# Editing a minibinder against a DUF1259 protein

The target is a DUF1259 domain-containing protein from Bacillales.

Target sequence: MYSDDCYPREPKHLCRDQLCNEFARILGGDGMVTPEGVCLVQKFRDIRFTILGRRTRSPLVNPQFFTFEDLDSRGNALNLGETVLLQEEVNPLLTELRKRNILVTAIHNHWLFEEPRAMYMHFESVESPLDFARKVREAFRVLRG

Starting binder sequence: SYEAELYRQVIVLIMLVKKGEPVDFDAVSLSEADFDLMDRRFKRDYERRYAAAPSGGAKRTAEYRYNKFMAIFYELRGQWREWKARQ

Predicted starting complex, target first:
């Protein structure tokens, strides 16, 4: 099993970056490969939150994260995802992810006195990272922004 | 847990720097020690990946990616130091 993301073989220093860039393009964000070799894509939702009655600009509140790692010779990787959600988006997104055979693992809050209610959903799969990215892009159409 | 949350926060900021977007250091709480911790963590992660790499080509790829990642991290740290000096 390869620790590199080169499949099919191309110039060595570009393999993971090319696949990671396409993963990011499908998801609509910027991609970067971490020192551990994980392709990471980050986005932010444009939702106005208050915490303890104060408007927050903290990058901890509105993020979405998507990663893949451990790409194998068959083209499958471990894919992980996470997104902030409004309360009313939880079940619609759950339904769309499950229709596409993506496992939903955690649904919880991070804050106690926030408005509107901020929920965070985590999901995962083992499959082609580009298939995962396309499925997530389609599922996320239920989100309002 | 502290390190995991710090890692997550620093990754967020690194991605902003990569995009050329300004970082609002007033909206976060970072210290020189936090940057030292992350430097050590990123280096340790890289060394593990380098050691596990199956070929010389894979080792060179890991090194290339690491150098590019760290250049952005050092840019973030530099921006933070400039901001800190103005406080």
């Amino acid at each position: 099993m390869y620790s590199d993301d080169c499949y099919p073989r191309e110039p060595k220093h570009l393999c993971r970056d090319q696949l990671c860039n396409e993963f990011a393009r499908i998801l609509g964000g910027d991609g970067m490969v971490t020192p551990e070799g994980v392709c990471l894509v980050q986005k932010f939702r444009d939702i106005r939150f208050t915490i303890l009655g104060r408007r927050t600009r903290s990058p901890l509140v509105n993020p979405q994260f998507f990663t893949f790692e451990d790409l194998d010779s068959r083209g499958n990787a471990l894919n992980l995802g996470e997104t902030v959600l409004l309360q009313e988006e939880v079940n619609p997104l759950l339904t769309e992810l499950r229709k596409r055979n993506i496992l939903v693992t955690a649904i919880h809050n991070h804050w106690l006195f926030e408005e509107p209610r901020a929920m965070y959903m985590h999901f995962e799969s083992v499959e082609s990272p580009l298939d995962f990215a396309r499925k997530v892009r389609e599922a996320f159409r239920v989100l309002r922004g | 847990s502290y390190e995991a949350e710090l890692y997550r926060q620093v990754i967020v900021l690194i991605m902003l720097v990569k995009k050329g977007e300004p970082v609002d250091f007033d909206a976060v709480s970072l210290s020189e020690a936090d940057f030292d911790l992350m430097d050590r963590r990123f280096k340790r992660d890289y060394e593990r990946r380098y050691a596990a790499a199956p070929s010389g080509g894979a080792k060179r790829t890991a090194e290339y990616r690491y150098n590019k990642f760290m250049a952005i991290f050092y840019e973030l740290r530099g921006q933070w130091r400039e901001w800190k000096a103005r406080q």

All structures and outcomes here are computed rather than measured, so real binding may differ.

Step 1. V12L, in the binder's first helix, is predicted to be neutral. Valine rests against target Q42, F44, P59 and F65, and its backbone hydrogen-bonds to Q42. Leucine keeps only the packing with Q42 and F65. This largely nonpolar patch seems to tolerate the longer side chain without rewarding it, and the starting design stands.

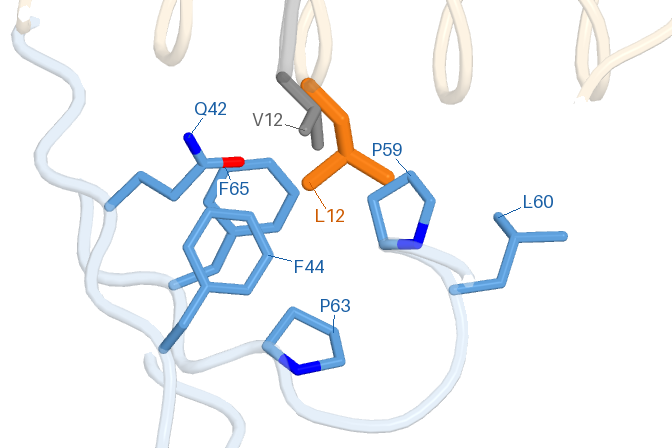
V12L beside target Q42, F44, P59 and F65, with the old side chain in gray, the new one in orange and target residues in blue. These views use one predicted model apiece and draw its polar contacts as dashes; the text counts only contacts that most of the models share.

Step 2. K18R, also in the first helix, makes no clear difference to predicted binding. Both side chains hydrogen-bond to the backbone of target G31 and lie against target M32. One long, positive residue apparently does the job as well as the other, so lysine stays.

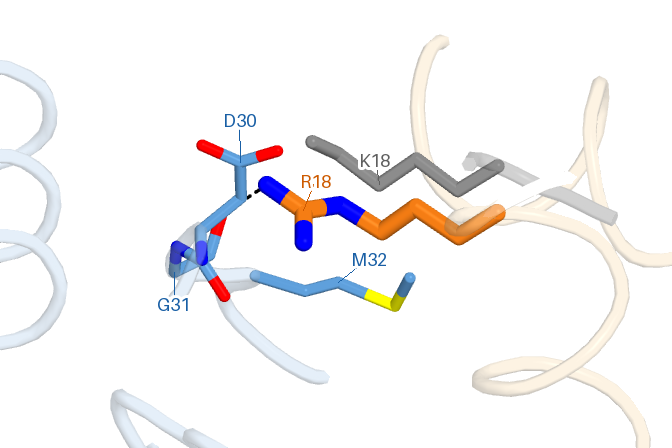
K18R with target D30, G31 and M32.

Step 3. D45A, in the second helix, makes the design far more likely to bind, by the model. Aspartate sits against target loop residues P35 and E36, placing its negative charge near that of E36. Alanine touches the same residues, so relief of repulsion is the likely explanation. Binder Y7 also reaches E36, and binder K18 gains a salt bridge with target D30. The edit is carried forward.

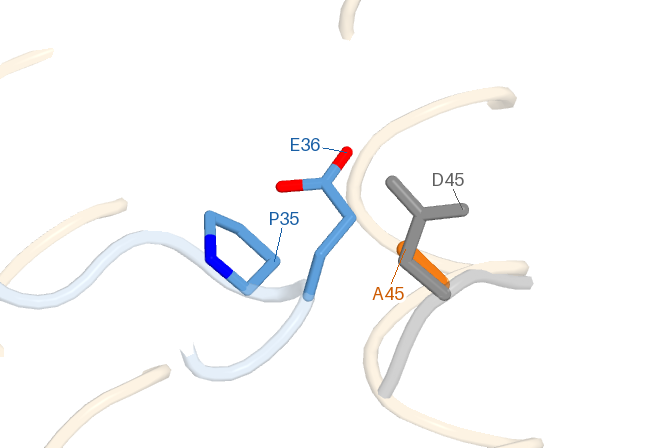
D45A beside target P35 and E36.

Step 4. I11T in the first helix and F42L in the second are together predicted to be deleterious. Position 11 still meets target L40 and position 42 still meets target P35, but binder I14 loses target M32. Polar threonine may be a poorer partner for L40, and leucine lacks the aromatic face that often suits a proline ring. Either edit could be responsible, and neither is kept.

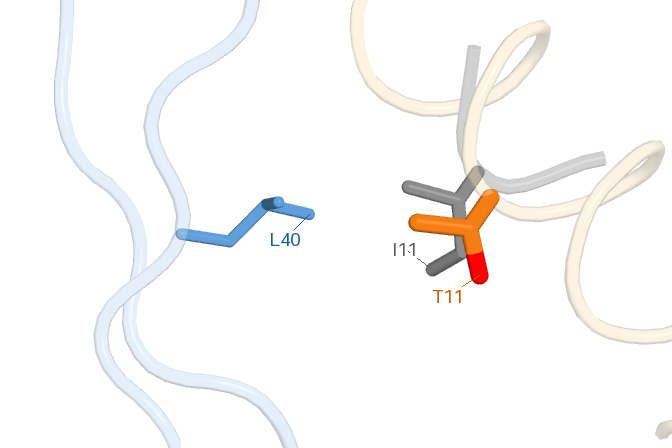
I11T next to target L40.

Step 5. R65N, in the third helix, is predicted to be beneficial. Arginine forms a salt bridge with target D17 and touches target V33, whereas asparagine retains only V33. Binder Y64 settles against target R16 and D17, while the first helix loses some packing. These contacts do not readily explain the gain. R65N joins D45A in the best design so far.

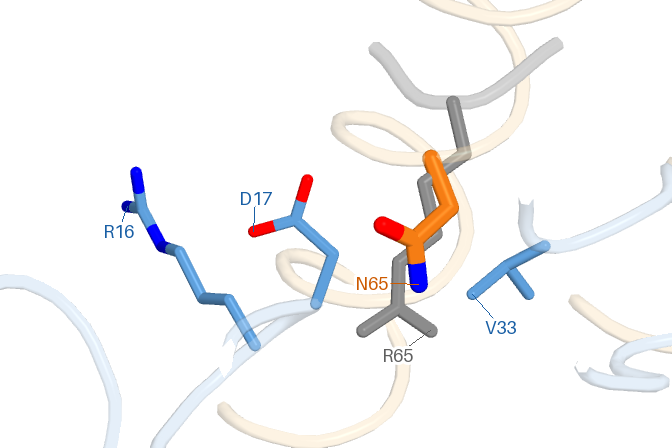
R65N among target R16, D17 and V33.

Step 6. With F42V in the second helix and K68L in the third, the model finds binding far less likely. Valine still touches target P35, but binder Y66 no longer does. At position 68, a salt bridge with target D17 gives way to a glancing contact from leucine. Both the lost charge pair and thinner coverage of the proline are plausible costs, though their shares cannot be separated. Both edits are dropped.

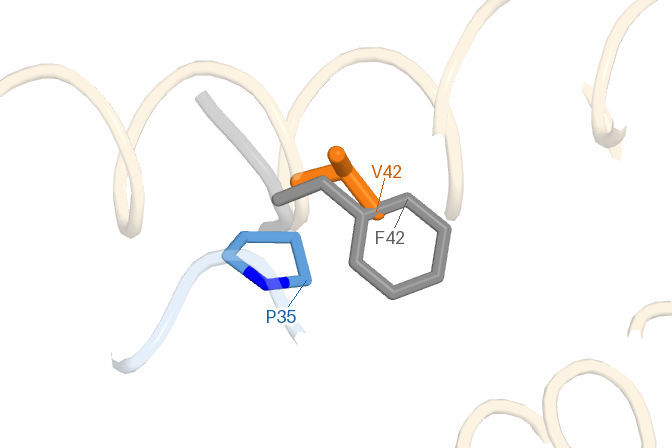
F42V next to target P35.

Step 7. L16H in the first helix, paired with F42M in the second, comes out neutral in the prediction. Neither leucine nor histidine at position 16 makes a consistent contact with the target here. Methionine preserves the contact with target P35, suggesting that a large, flexible nonpolar side chain can stand in for the ring. The best design so far is unchanged.

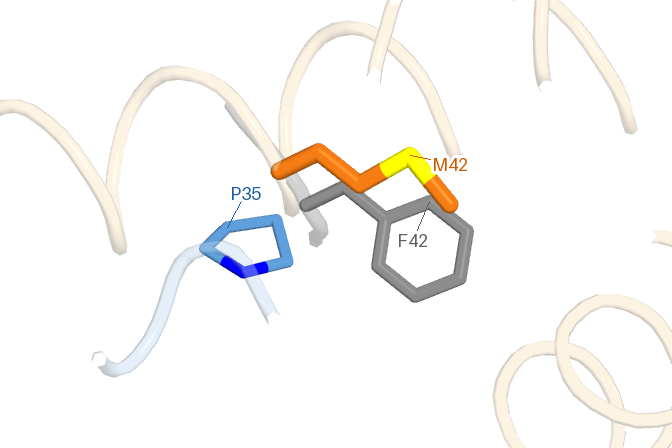
F42M beside target P35.

Step 8. R41H in the second helix and Y64K in the third make binding more likely, by the model. Arginine only grazes target E36, while histidine hydrogen-bonds to it. Lysine gives up tyrosine's packing against target R16 and D17 and just brushes D17. Meanwhile, binder I11 regains target L40, and binder V12 and L16 meet target F44. The new hydrogen bond and a better-seated first helix may account for the gain, but neither edit can be credited alone. Both are carried forward.

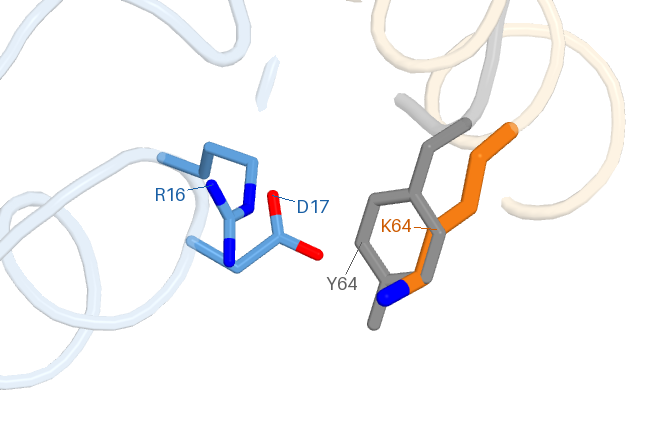
Y64K with target R16 and D17.

Step 9. A45L, in the second helix, is predicted to be deleterious. Leucine touches target P35 and E36 as alanine does, but E36 loses its packing with binder Y7 and its hydrogen bond with binder H41. Binder I11 also parts from target L40. The extra bulk probably displaces these neighbors. Taken with step 3, this suggests that position 45 should be small as well as uncharged, and alanine stays.

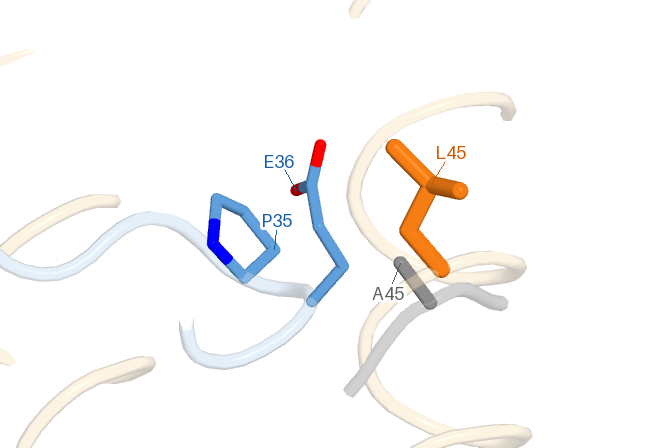
A45L beside target P35 and E36.

Step 10. N65M, in the third helix, lowers the modelled likelihood of binding. In the best design so far, asparagine now hydrogen-bonds to target D17 besides touching target V33. Methionine reaches both but cannot supply that bond, which may make it a poorer neighbor for the carboxylate. Binder R49 also loses its hold on target M1 and Y2. Asparagine is retained.

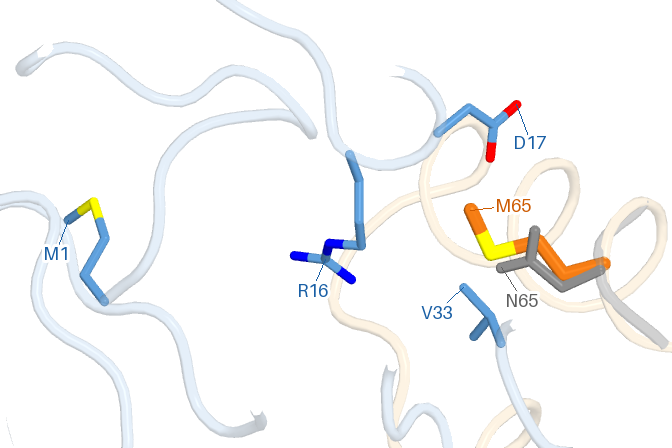
N65M among target M1, R16, D17 and V33.

Step 11. R8Q in the first helix and D24L in the following loop are predicted to be deleterious as a pair. Glutamine stays against target F65 but lacks arginine's salt bridge with target E82. Leucine rests on target R57, where aspartate forms a salt bridge. Binder K19 and R49 also lose hydrogen bonds to the target. Lost charge pairing is a reasonable explanation, although this step cannot show which site matters more. Neither edit is kept.

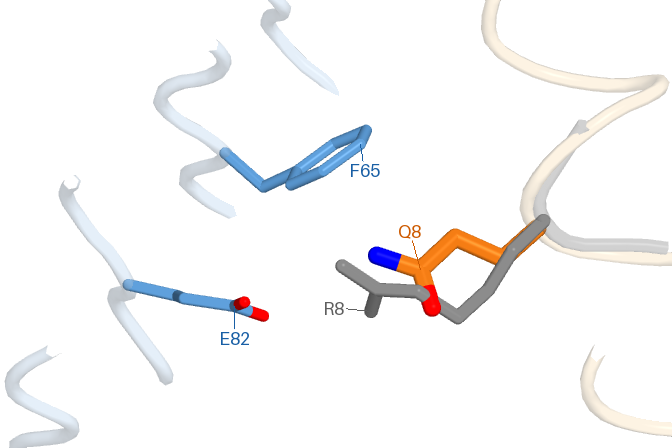
R8Q with target F65 and E82.

Step 12. D24S, alone in that loop, is predicted to be neutral. Serine replaces the salt bridge to target R57 with a hydrogen bond, so a negative charge seems dispensable here. The hydrogen bonds from binder R49 to target M1 and Y2 vanish again, this time without a clear penalty, which cautions against blaming them for steps 10 and 11. Aspartate remains.

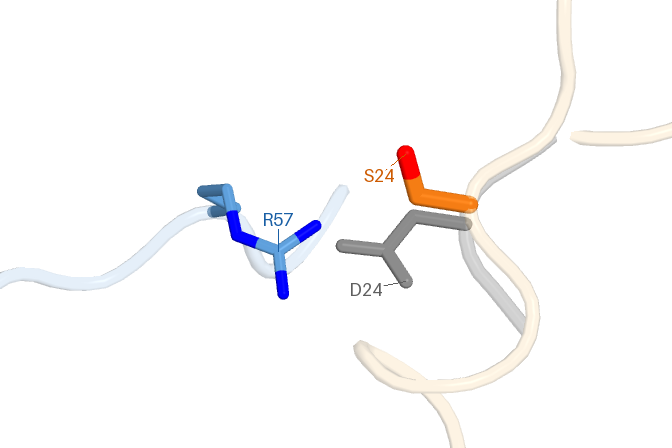
D24S next to target R57.

Step 13. Y7R in the first helix and A58H in the third leave the design less likely to bind, by the model. Arginine trades tyrosine's hydrogen bond and packing with target E36 for a salt bridge. Histidine exchanges alanine's contact with target Y2 for target D4 and D5, hydrogen-bonding to D4. Elsewhere, binder H41 loses its bond to E36 and binder I11 leaves target L40. The new polar contacts may not repay what they disrupt, and the pair is discarded.

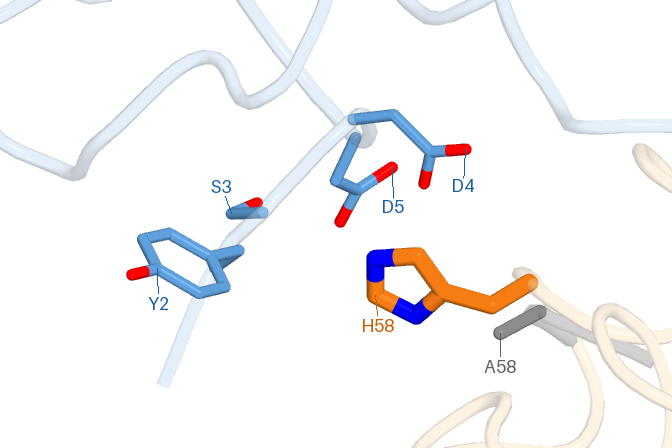
A58H near target Y2, S3, D4 and D5.

Step 14. D24E, in the loop after the first helix, leaves predicted binding about the same. Glutamate keeps the salt bridge with target R57 and adds some packing, and binder D26 also pairs with R57. Since aspartate, serine and glutamate fare alike, this site seems content with a range of polar partners. The edit is not adopted.

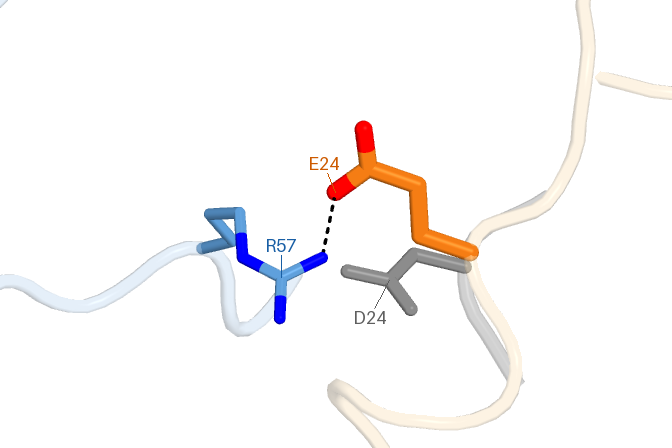
D24E beside target R57.

Step 15. For M15Q in the first helix with A53Y in the loop before the third, the predicted effect is deleterious. Methionine lies across target strand residues M32, L40 and Q42. Glutamine gains a hydrogen bond to the backbone of target D30 but loses L40. Tyrosine at position 53 only skims target Y2, against which alanine sits closely. Poorer nonpolar packing at either site could explain the result, and both edits are set aside.

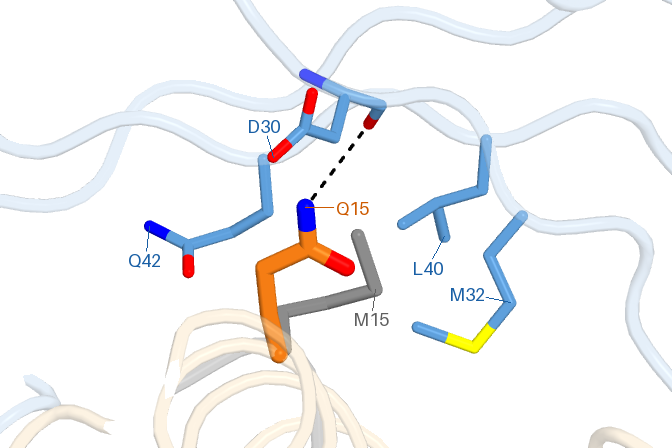
M15Q among target D30, M32, L40 and Q42.

Step 16. T61W, in the third helix, is neutral by the model. Threonine nestles against target Y2 and S3 and hydrogen-bonds to S3. Tryptophan leans on target R16 instead, and binder N65 loses its bond to target D17. The broad ring's new contact may offset the losses, but with no clear gain, threonine stays.

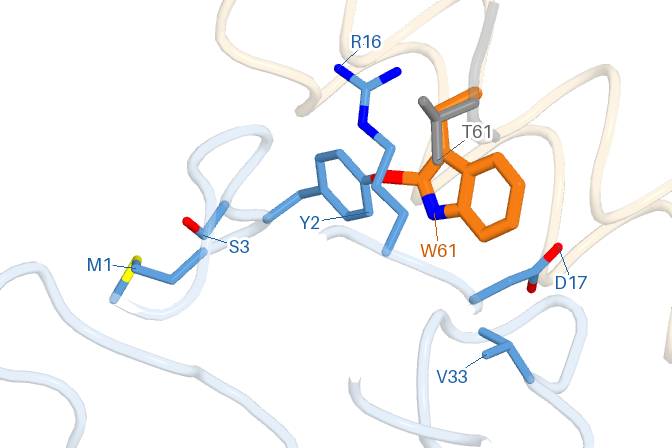
T61W with target Y2, S3, R16 and D17.

The best design overall is the one from step 8, carrying R41H, D45A, Y64K and R65N. By the model, it is far more likely to bind than the start, and its interface is predicted with confidence.

Final binder sequence: SYEAELYRQVIVLIMLVKKGEPVDFDAVSLSEADFDLMDRHFKRAYERRYAAAPSGGAKRTAEKNYNKFMAIFYELRGQWREWKARQ

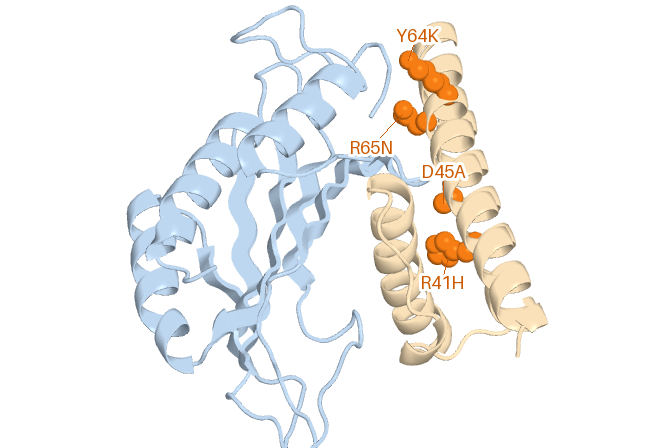
The whole final complex, with the target in pale blue, the binder in pale orange and side chains that differ from the start as orange spheres.

The predictions favor a binder that fits closely around target P35 and E36. The clearest preference is for a small, uncharged residue at binder position 45, where alanine beats leucine and far outdoes aspartate. Nearby, binder Y7 and H41 offer hydrogen bonds to E36, while binder F42, Y66 and F69 cover the proline. Position 42 appears to suit a large nonpolar side chain such as phenylalanine or methionine, though that evidence comes from paired edits.

Along the first helix, the favored design sets nonpolar I11, V12, I14, M15 and L16 against the patch formed by target M32, L40, F44, P59 and F65, with binder R8 pairing with target E82. Facing target D17, the predictions prefer asparagine at binder position 65 to arginine or methionine, and binder K68 supplies a salt bridge. Binder positions 12, 18, 24 and 61 tolerate the single edits tried.

The predictions argue against negative charge or bulk at position 45. Less certainly, because the edits come in pairs, they also disfavor polar residues at 11 and 15 and the removal of positive charge at 8 and 68.